# Interface mutations in a minibinder against an exonuclease 1-like protein

The target is exonuclease 1-like from *Dendronephthya gigantea*, possibly a single domain of that protein.

Target sequence: MGISGLLPILTSKKIHLREFYGKVAAVDIHCWLHKSISIHCEDIALKRGDLTRCINSCLLFVNILNDHNITPLLVFDGRKFPLKVVNTERERVRNENLRIGLELWNRGLHNEARKHFKMGVSVGQDLISGLINECRRRKITHG

Starting binder sequence: MSRRLRRVRRRARRLLRELRRRLGRRLRGASPAVVVDADGDDFRALFMYITDEGFEFYSQPIQ

Here is the predicted structure of the unmutated complex.
Amino acid sequence: MGISGLLPILTSKKIHLREFYGKVAAVDIHCWLHKSISIHCEDIALKRGDLTRCINSCLLFVNILNDHNITPLLVFDGRKFPLKVVNTERERVRNENLRIGLELWNRGLHNEARKHFKMGVSVGQDLISGLINECRRRKITHG
Amino acid sequence: MSRRLRRVRRRARRLLRELRRRLGRRLRGASPAVVVDADGDDFRALFMYITDEGFEFYSQPIQ
């Protein structure tokens, strides 16, 4: 049984956010975006055009930092967001999962559909643009 | 954005890339947020974990 999943805890100190009051926290938004689309996968997979839940979920940690007088700085790493599709096999697998998920969804089998949606969704440019616009609206420092 | 914050962002981006490279798959299981704190020259890693009881936070120095 490996301990690699616990290494940050073993070399890190559990802290309270009070230790960082008045400071700036630079947050890698990539991890939060991926978590968000998994949680709200049907909003992506069904192409309803409303990304509000994904964006709000992605920014939930901002409220926690602000509540502790910590200024969030959201770091966007352009190398982590696809500009074009370059892996046709991975895209084909994702699209197949979206197709299967849609069939299950139309039959009312929503929990099973979500399992497939989670494997099919990805971070798209519409979500990135919407998140940047929301950061501007909330006056959250980003870049 | 101020010139100071642009400098902090540039440095933080480099440090975040290094942290992801070093830890890679070791961050699996908790989907932690990686936060680089910047105040003067004292940068620290911040790990956010979601648990049954809410968020937990862990920190370590960065060279």
């Amino acid at each position: 049984m490996g301990i690699s999943g616990l290494l940050p805890i073993l070399t890190s100190k559990k802290i309270h956010l009070r230790e960082f009051y008045g400071k700036v926290a630079a947050v890698d938004i990539h991890c939060w975006l991926h978590k968000s689309i998994s949680i709200h996968c049907e909003d992506i997979a069904l192409k309803r055009g409303d990304l509000t839940r994904c964006i709000n979920s992605c920014l939930l940690f901002v409220n926690i930092l602000n509540d502790h007088n910590i200024t969030p700085l959201l770091v966007f790493d352009g190398r982590k967001f696809p500009l074009k599709v370059v892996n046709t096999e991975r895209e084909r697998v994702r699209n197949e999962n979206l197709r299967i998920g849609l069939e299950l969804w139309n039959r009312g089998l929503h929990n099973e559909a979500r399992k497939h949606f989670k494997m099919g969704v990805s971070v798209g440019q519409d979500l990135i643009s919407g998140l940047i616009n929301e950061c501007r609206r909330r006056k959250i420092t980003h870049g | 954005m101020s010139r100071r914050l642009r400098r902090v962002r540039r440095r933080a981006r480099r440090l975040l890339r290094e942290l992801r490279r070093r830890l890679g798959r070791r961050l699996r299981g908790a989907s932690p947020a990686v936060v680089v704190d910047a105040d003067g020259d004292d940068f620290r890693a911040l790990f956010m974990y979601i648990t049954d009881e809410g968020f937990e936070f862990y920190s370590q120095p960065i060279q």

All structures and binding effects described here are computed predictions, not experimental measurements.

## The helix and the third strand

The first mutant, R9L, replaces a binder helix arginine that lies against target Leu73 and Gly143 and hydrogen-bonds to the His142 backbone. It scores level with the starting design, which remains the incumbent, the best design so far and the parent of the next mutant. The leucine meets target Val75 instead, perhaps offsetting the lost contacts.

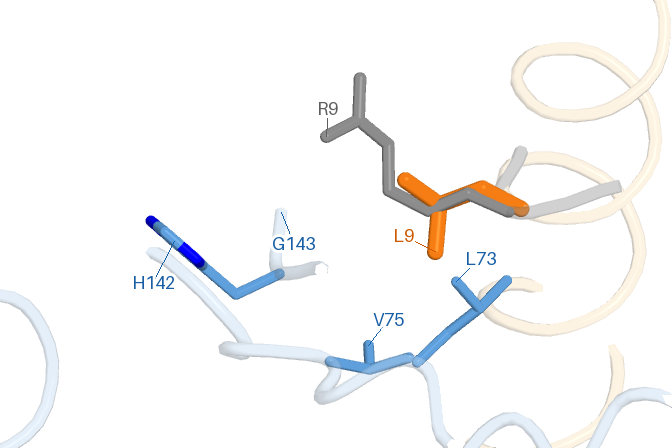
R9L beside target Leu73, Val75, His142 and Gly143, with the old side chain gray, the new one orange and target residues blue. Each close-up shows one of several predicted models, with close polar atoms joined by dashes; the text counts only contacts that most of the models share.

L16S changes a helix leucine resting on target Asp28 and Val75. The mutant ranks lower. Serine hydrogen-bonds to Asp28 but leaves Val75, suggesting that a polar bond does not repay the lost nonpolar surface.

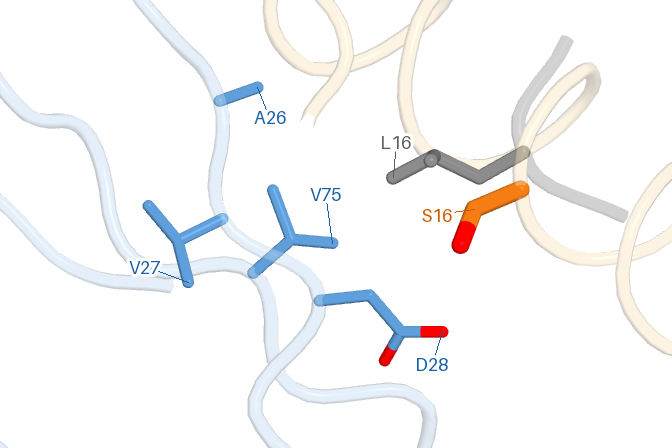
L16S with target Ala26, Val27, Asp28 and Val75.

In the binder's third strand, F57I alters a residue that pairs with the backbone of target Ile15 and contacts Ile15 and Leu17. It scores below the incumbent. Isoleucine keeps these contacts, but binder Leu46 loses target Leu17 and binder Tyr58 loses target Ile9, so the ring may organize the surrounding packing.

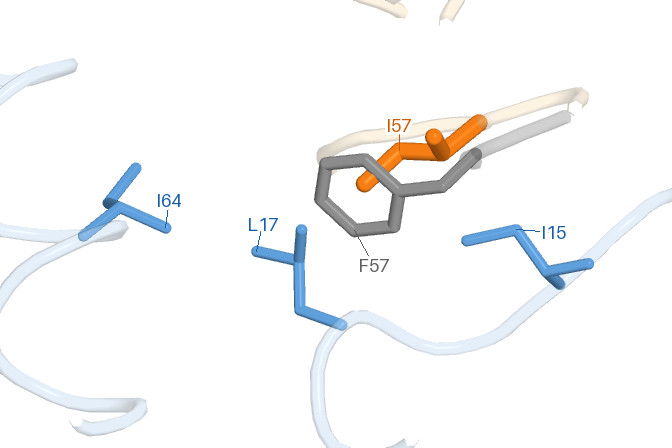
F57I with target Ile15, Leu17 and Ile64.

R9T, R20K, R26L and D39Y come together. Binder Arg9 has its original contacts, Arg20 forms salt bridges to target Asp28 and Asp77 near Lys80, binder Arg26 touches target Ser4 and Leu7, and binder Asp39 has no steady partner. The ranking is essentially unchanged. Threonine retains target Leu73, lysine the Asp28 bridge and leucine Leu7, while tyrosine finds no lasting contact. Relief of repulsion from target Lys80 may balance the losses.

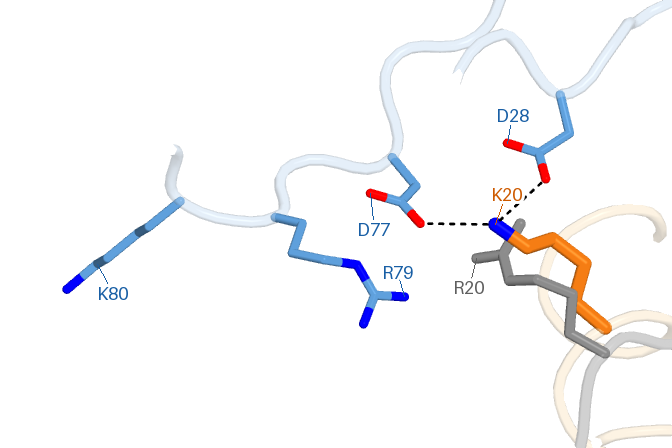
R20K with target Asp28, Asp77, Arg79 and Lys80.

Q60A removes a third-strand glutamine that hydrogen-bonds to target Thr11 and Ser12. This mutant ranks higher and becomes the incumbent. Alanine still touches Ser12, while binder Met48 gains target Val27 and binder Phe55 gains target Phe61. A small residue may let the sheet settle better, although binder Arg17 loses its salt bridge to target Asp77.

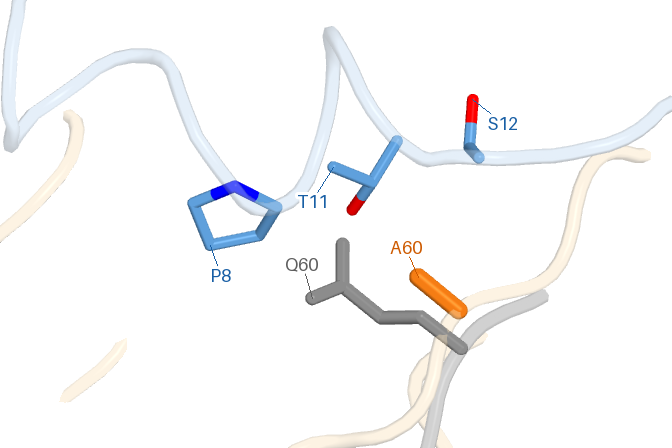
Q60A with target Pro8, Thr11 and Ser12.

The next mutant combines R9L, A12E, F55D and A60I. Beforehand, binder Arg9 sits by target Leu73 and Gly143, Ala12 grazes target Ala26, Phe55 nestles among target Trp32, Leu60, Phe61 and Ile64, and binder Ala60 touches target Ser12. The combination scores far below the incumbent. The binder shifts position, with leucine on target Leu73 and Val75, isoleucine on Ser12, glutamate unpartnered and aspartate only brushing Ile64. A charge in that hydrophobic patch is a plausible cause, though F55D is not tested alone.

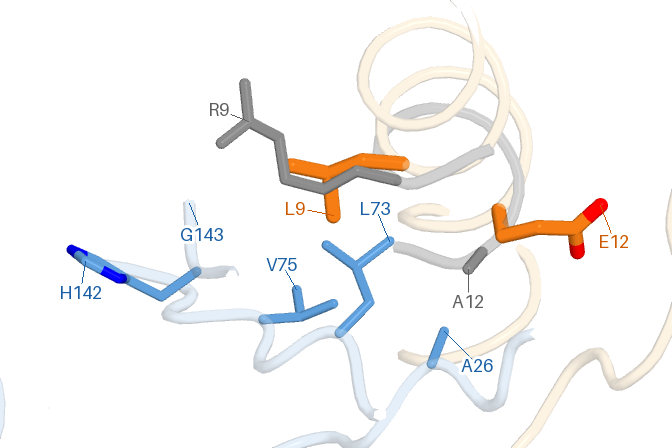
R9L and A12E with target Ala26, Leu73, Val75 and Gly143.

## The paired strands and the helix face

V36L enlarges a first-strand residue whose backbone pairs with target Val24. It ranks lower than the incumbent. The pairing survives, but binder Leu5 loses target Val24 and binder Val35 loses target Ala25. Valine's β-branched shape favors strands and may hold this edge better.

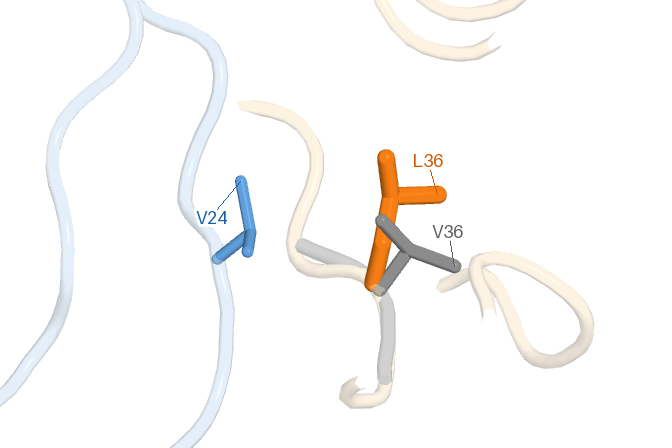
V36L with target Val24.

R17E, R20W, F55M and Y58F span the helix and sheet. In the incumbent, binder Arg17 skims target Asp77, Arg20 bridges to target Asp28, Phe55 fills the hydrophobic patch, and Tyr58 lies along target Lys13 and Lys14. The mutant scores about the same. Glutamate makes only marginal contact, tryptophan hydrogen-bonds to target Asp28 and touches Cys31, methionine keeps Trp32 and Ile64, and phenylalanine keeps both lysines. Enough of the original packing apparently survives.

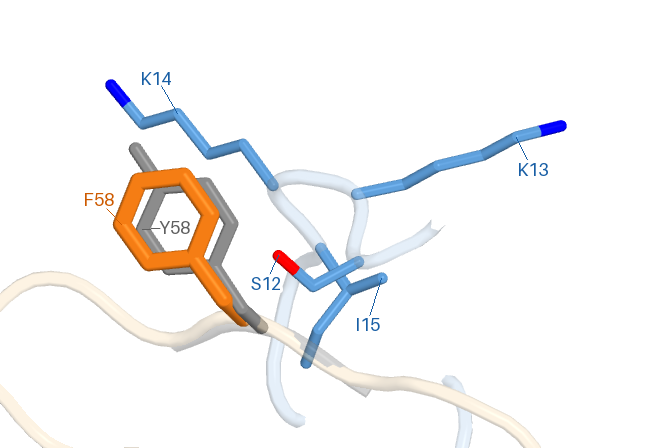
Y58F with target Ser12, Lys13, Lys14 and Ile15.

R9Y replaces the arginine next to target Leu73, His142 and Gly143. It scores above the incumbent and is carried forward. Tyrosine spans target Leu73, Val75 and Gly143 and hydrogen-bonds to the Gly143 backbone, and binder Arg17 regains its bridge to target Asp77. The ring probably helps by combining the nonpolar contact seen with leucine and a polar anchor like arginine's.

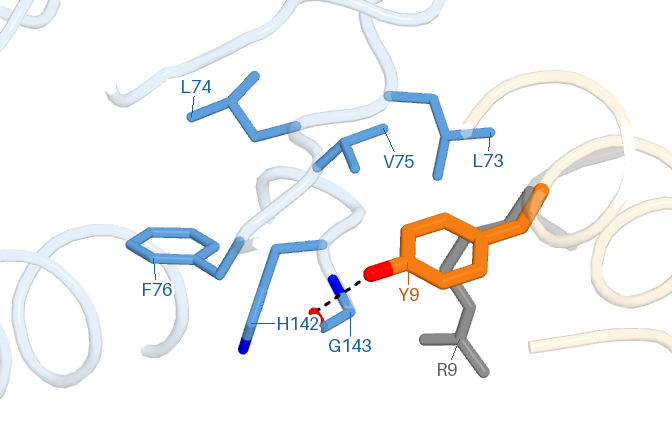
R9Y with target Leu73, Val75, His142 and Gly143.

S59T adds a methyl group to a third-strand serine that pairs with the target Lys13 backbone and touches Ile15 and Phe20. The rank hardly moves, so serine stays. Threonine loses Phe20 but preserves the pairing and Ile15, which may be sufficient.

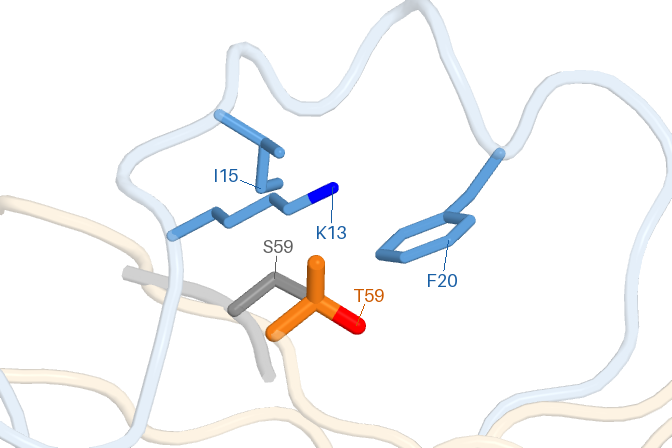
S59T with target Lys13, Ile15 and Phe20.

Y9L, L23F, R44H and S59A are applied jointly. Binder Tyr9 is anchored at target Gly143, Leu23 contacts target Pro8 and Ile9, and binder Arg44 and Ser59 both reach target Phe20, the arginine only faintly. This set ranks lower. Leucine lacks the tyrosine's hydrogen bond and its contact with target Leu73, phenylalanine lies on Leu7 and Pro8, histidine meets Phe20, and alanine keeps the serine's contacts. Losing the tyrosine likely contributes, but the effects cannot be separated.

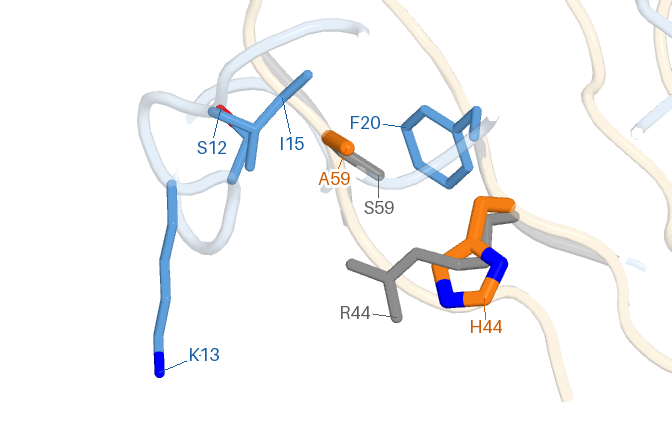
S59A and R44H with target Lys13, Ile15 and Phe20.

R22A shortens a helix arginine that only brushes target Met1 and Leu6. It scores on a par with the incumbent and is not retained. Alanine touches target Gly5, and binder Glu18 and Leu19 reach target Ile3, contacts that seem to add little by themselves.

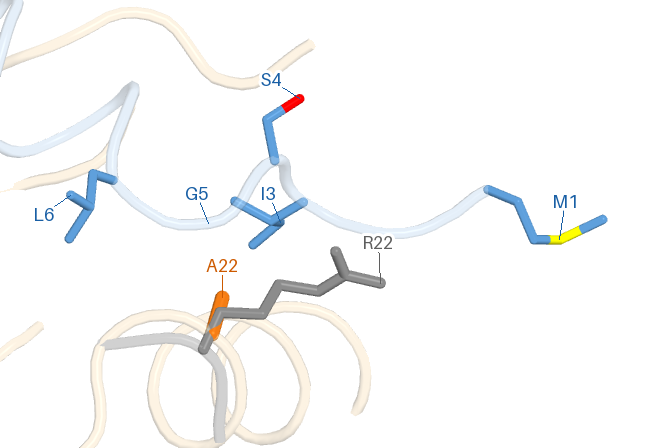
R22A with target Met1, Ile3, Gly5 and Leu6.

## The sheet face and its flanking contacts

In the second strand, L46F replaces a leucine in contact with target Leu17. The result scores below the incumbent. Phenylalanine reaches both target Leu17 and Phe20, so the contacts do not explain the decline.

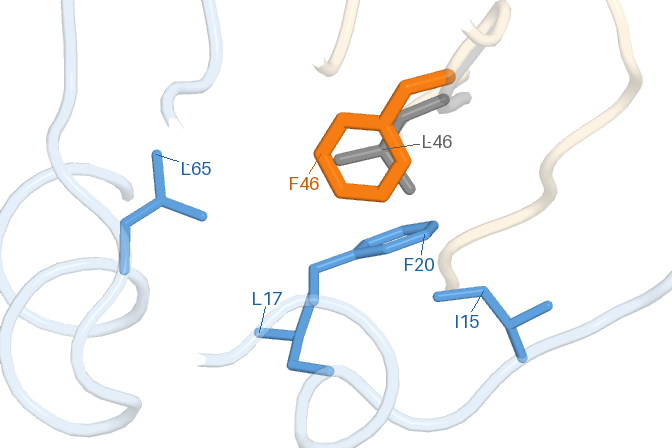
L46F with target Ile15, Leu17, Phe20 and Leu65.

P32L changes a first-strand proline that pairs with the target Asp28 backbone and touches Cys31. Mutant and incumbent rank alike, and proline stays. Leucine keeps the pairing but loses Cys31. Gains and losses elsewhere in the sheet may cancel.

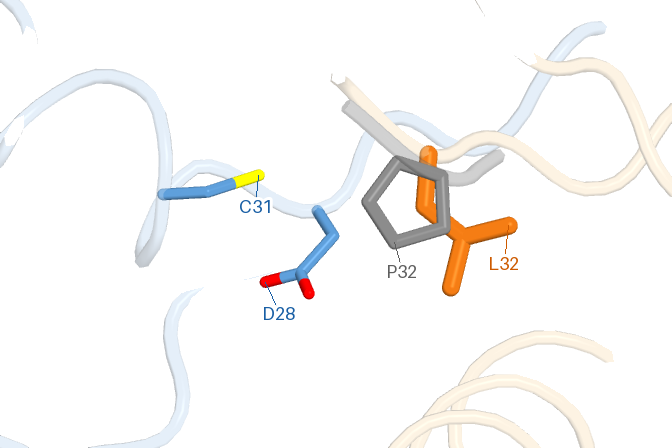
P32L with target Asp28 and Cys31.

R22A and P32L reappear alongside S31G and Y58W. Binder Arg22 and Pro32 start with the contacts described above, Ser31 touches target Trp32 and hydrogen-bonds to Lys35, and binder Tyr58 rests on target Lys13 and Lys14. The mutant ranks higher, and all four mutations enter the incumbent. Alanine meets target Ile3, leucine covers Asp28 and Cys31, and tryptophan extends over Ser12 and both lysines, while glycine makes little contact. Since R22A and P32L are each neutral alone, the gain may come from the broader ring, glycine's flexibility or cooperation among the mutations.

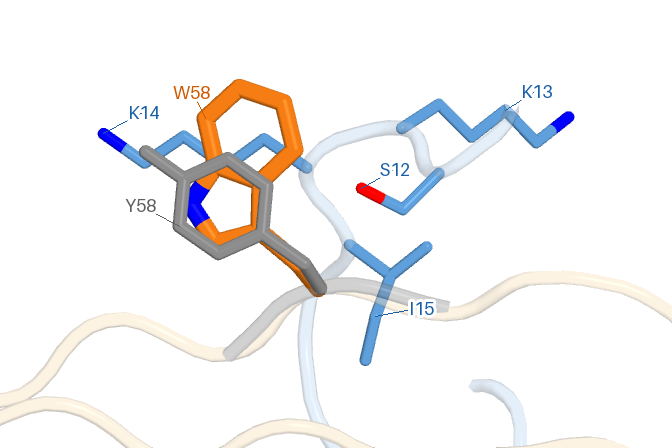
Y58W with target Ser12, Lys13, Lys14 and Ile15.

L16M exchanges the helix leucine now seated on target Ala26, Asp28 and Val75. It scores below the incumbent. Methionine has the same partners, leaving the cause unclear, although its flexible chain may cost more to immobilize.

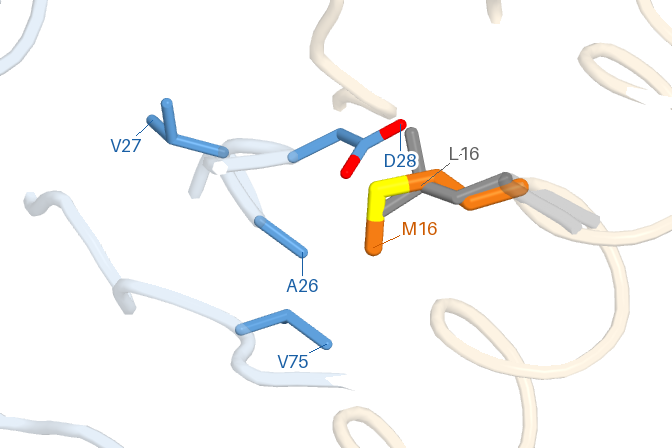
L16M with target Ala26, Val27, Asp28 and Val75.

I50E puts a charge at a second-strand position that contacts target Trp32 and Leu60. There is no clear change in rank, and isoleucine is kept. Glutamate forms a salt bridge with target Lys35, which plausibly compensates for the lost packing.

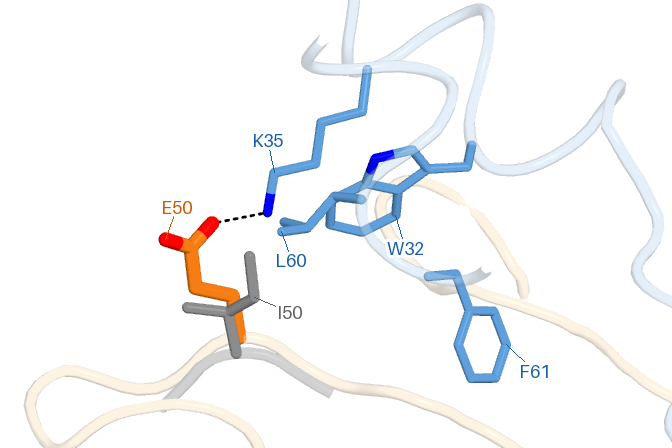
I50E with target Trp32, Lys35, Leu60 and Phe61.

A33V enlarges a first-strand alanine facing target Val27. The mutant ranks far lower. Valine adds target Ala25, but binder Arg20 and Leu27 lose target Cys31, and binder Leu32 loses its packing against target Asp28. The added bulk probably wedges the neighboring surfaces apart.

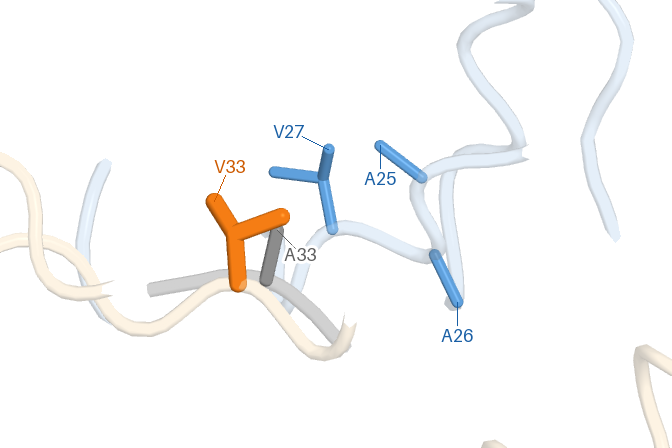
A33V with target Ala25, Ala26 and Val27.

E18A, L32I, F55Y and A60R alter, respectively, contacts with target Ile3; Asp28 and Cys31; Leu60, Phe61 and Ile64; and Pro8 and Ser12. Together they score below the incumbent. Each position gives up packing against one target residue: Ile3, Asp28, Phe61 and Pro8, in that order. These losses may add up, but no single mutation can be blamed.

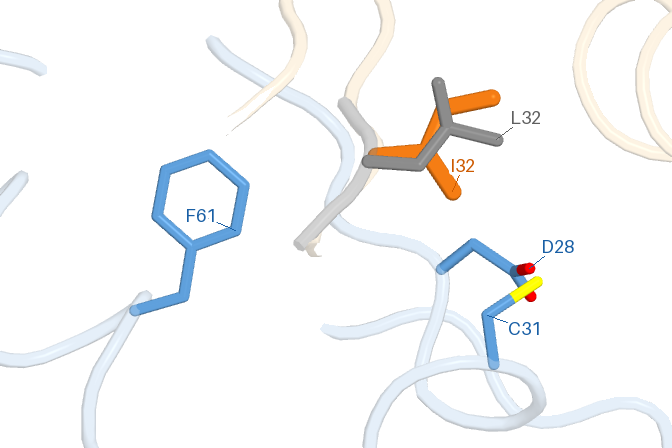
L32I with target Asp28, Cys31 and Phe61.

## The interface as a whole

The best design carries R9Y, R22A, S31G, P32L, Y58W and Q60A. It ranks far higher than the starting design, and its interface is predicted with confidence.

Final binder sequence: MSRRLRRVYRRARRLLRELRRALGRRLRGAGLAVVVDADGDDFRALFMYITDEGFEFWSAPIQ

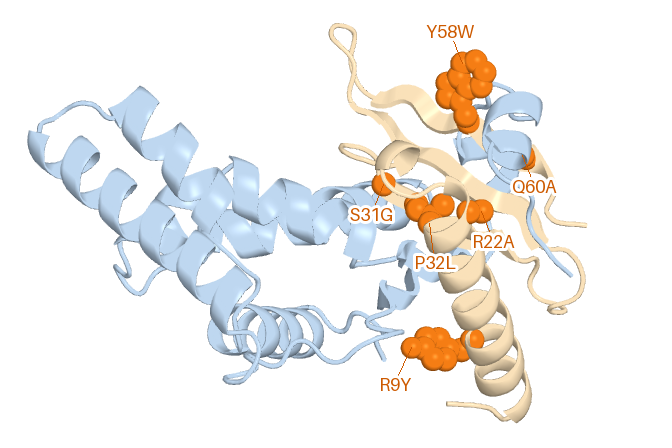
The final complex, with the target pale blue, the binder pale orange and side chains that differ from the start as orange spheres.

The predictions favor a binder sheet that pairs with the target backbone on both edges: positions 32, 34 and 36 with target Asp28, Ala26 and Val24, and positions 57 and 59 with target Ile15 and Lys13. Within the binder's sheet they prefer small alanines at 33 and 60, valine at 36, leucine at 46 and phenylalanine at 57. Combined mutants suggest, less firmly, a nonpolar residue at 55 and the grouping of Ala22, Gly31, Leu32 and Trp58. On the helix, the models favor leucine at 16 and a tyrosine at 9 that both packs and hydrogen-bonds.

They disfavor extra bulk at 33 above all, along with larger residues at 36 or 46, serine or methionine at 16, loss of the ring at 57 and probably a negative charge at 55. Charge is tolerated at 50, where target Lys35 offers a partner.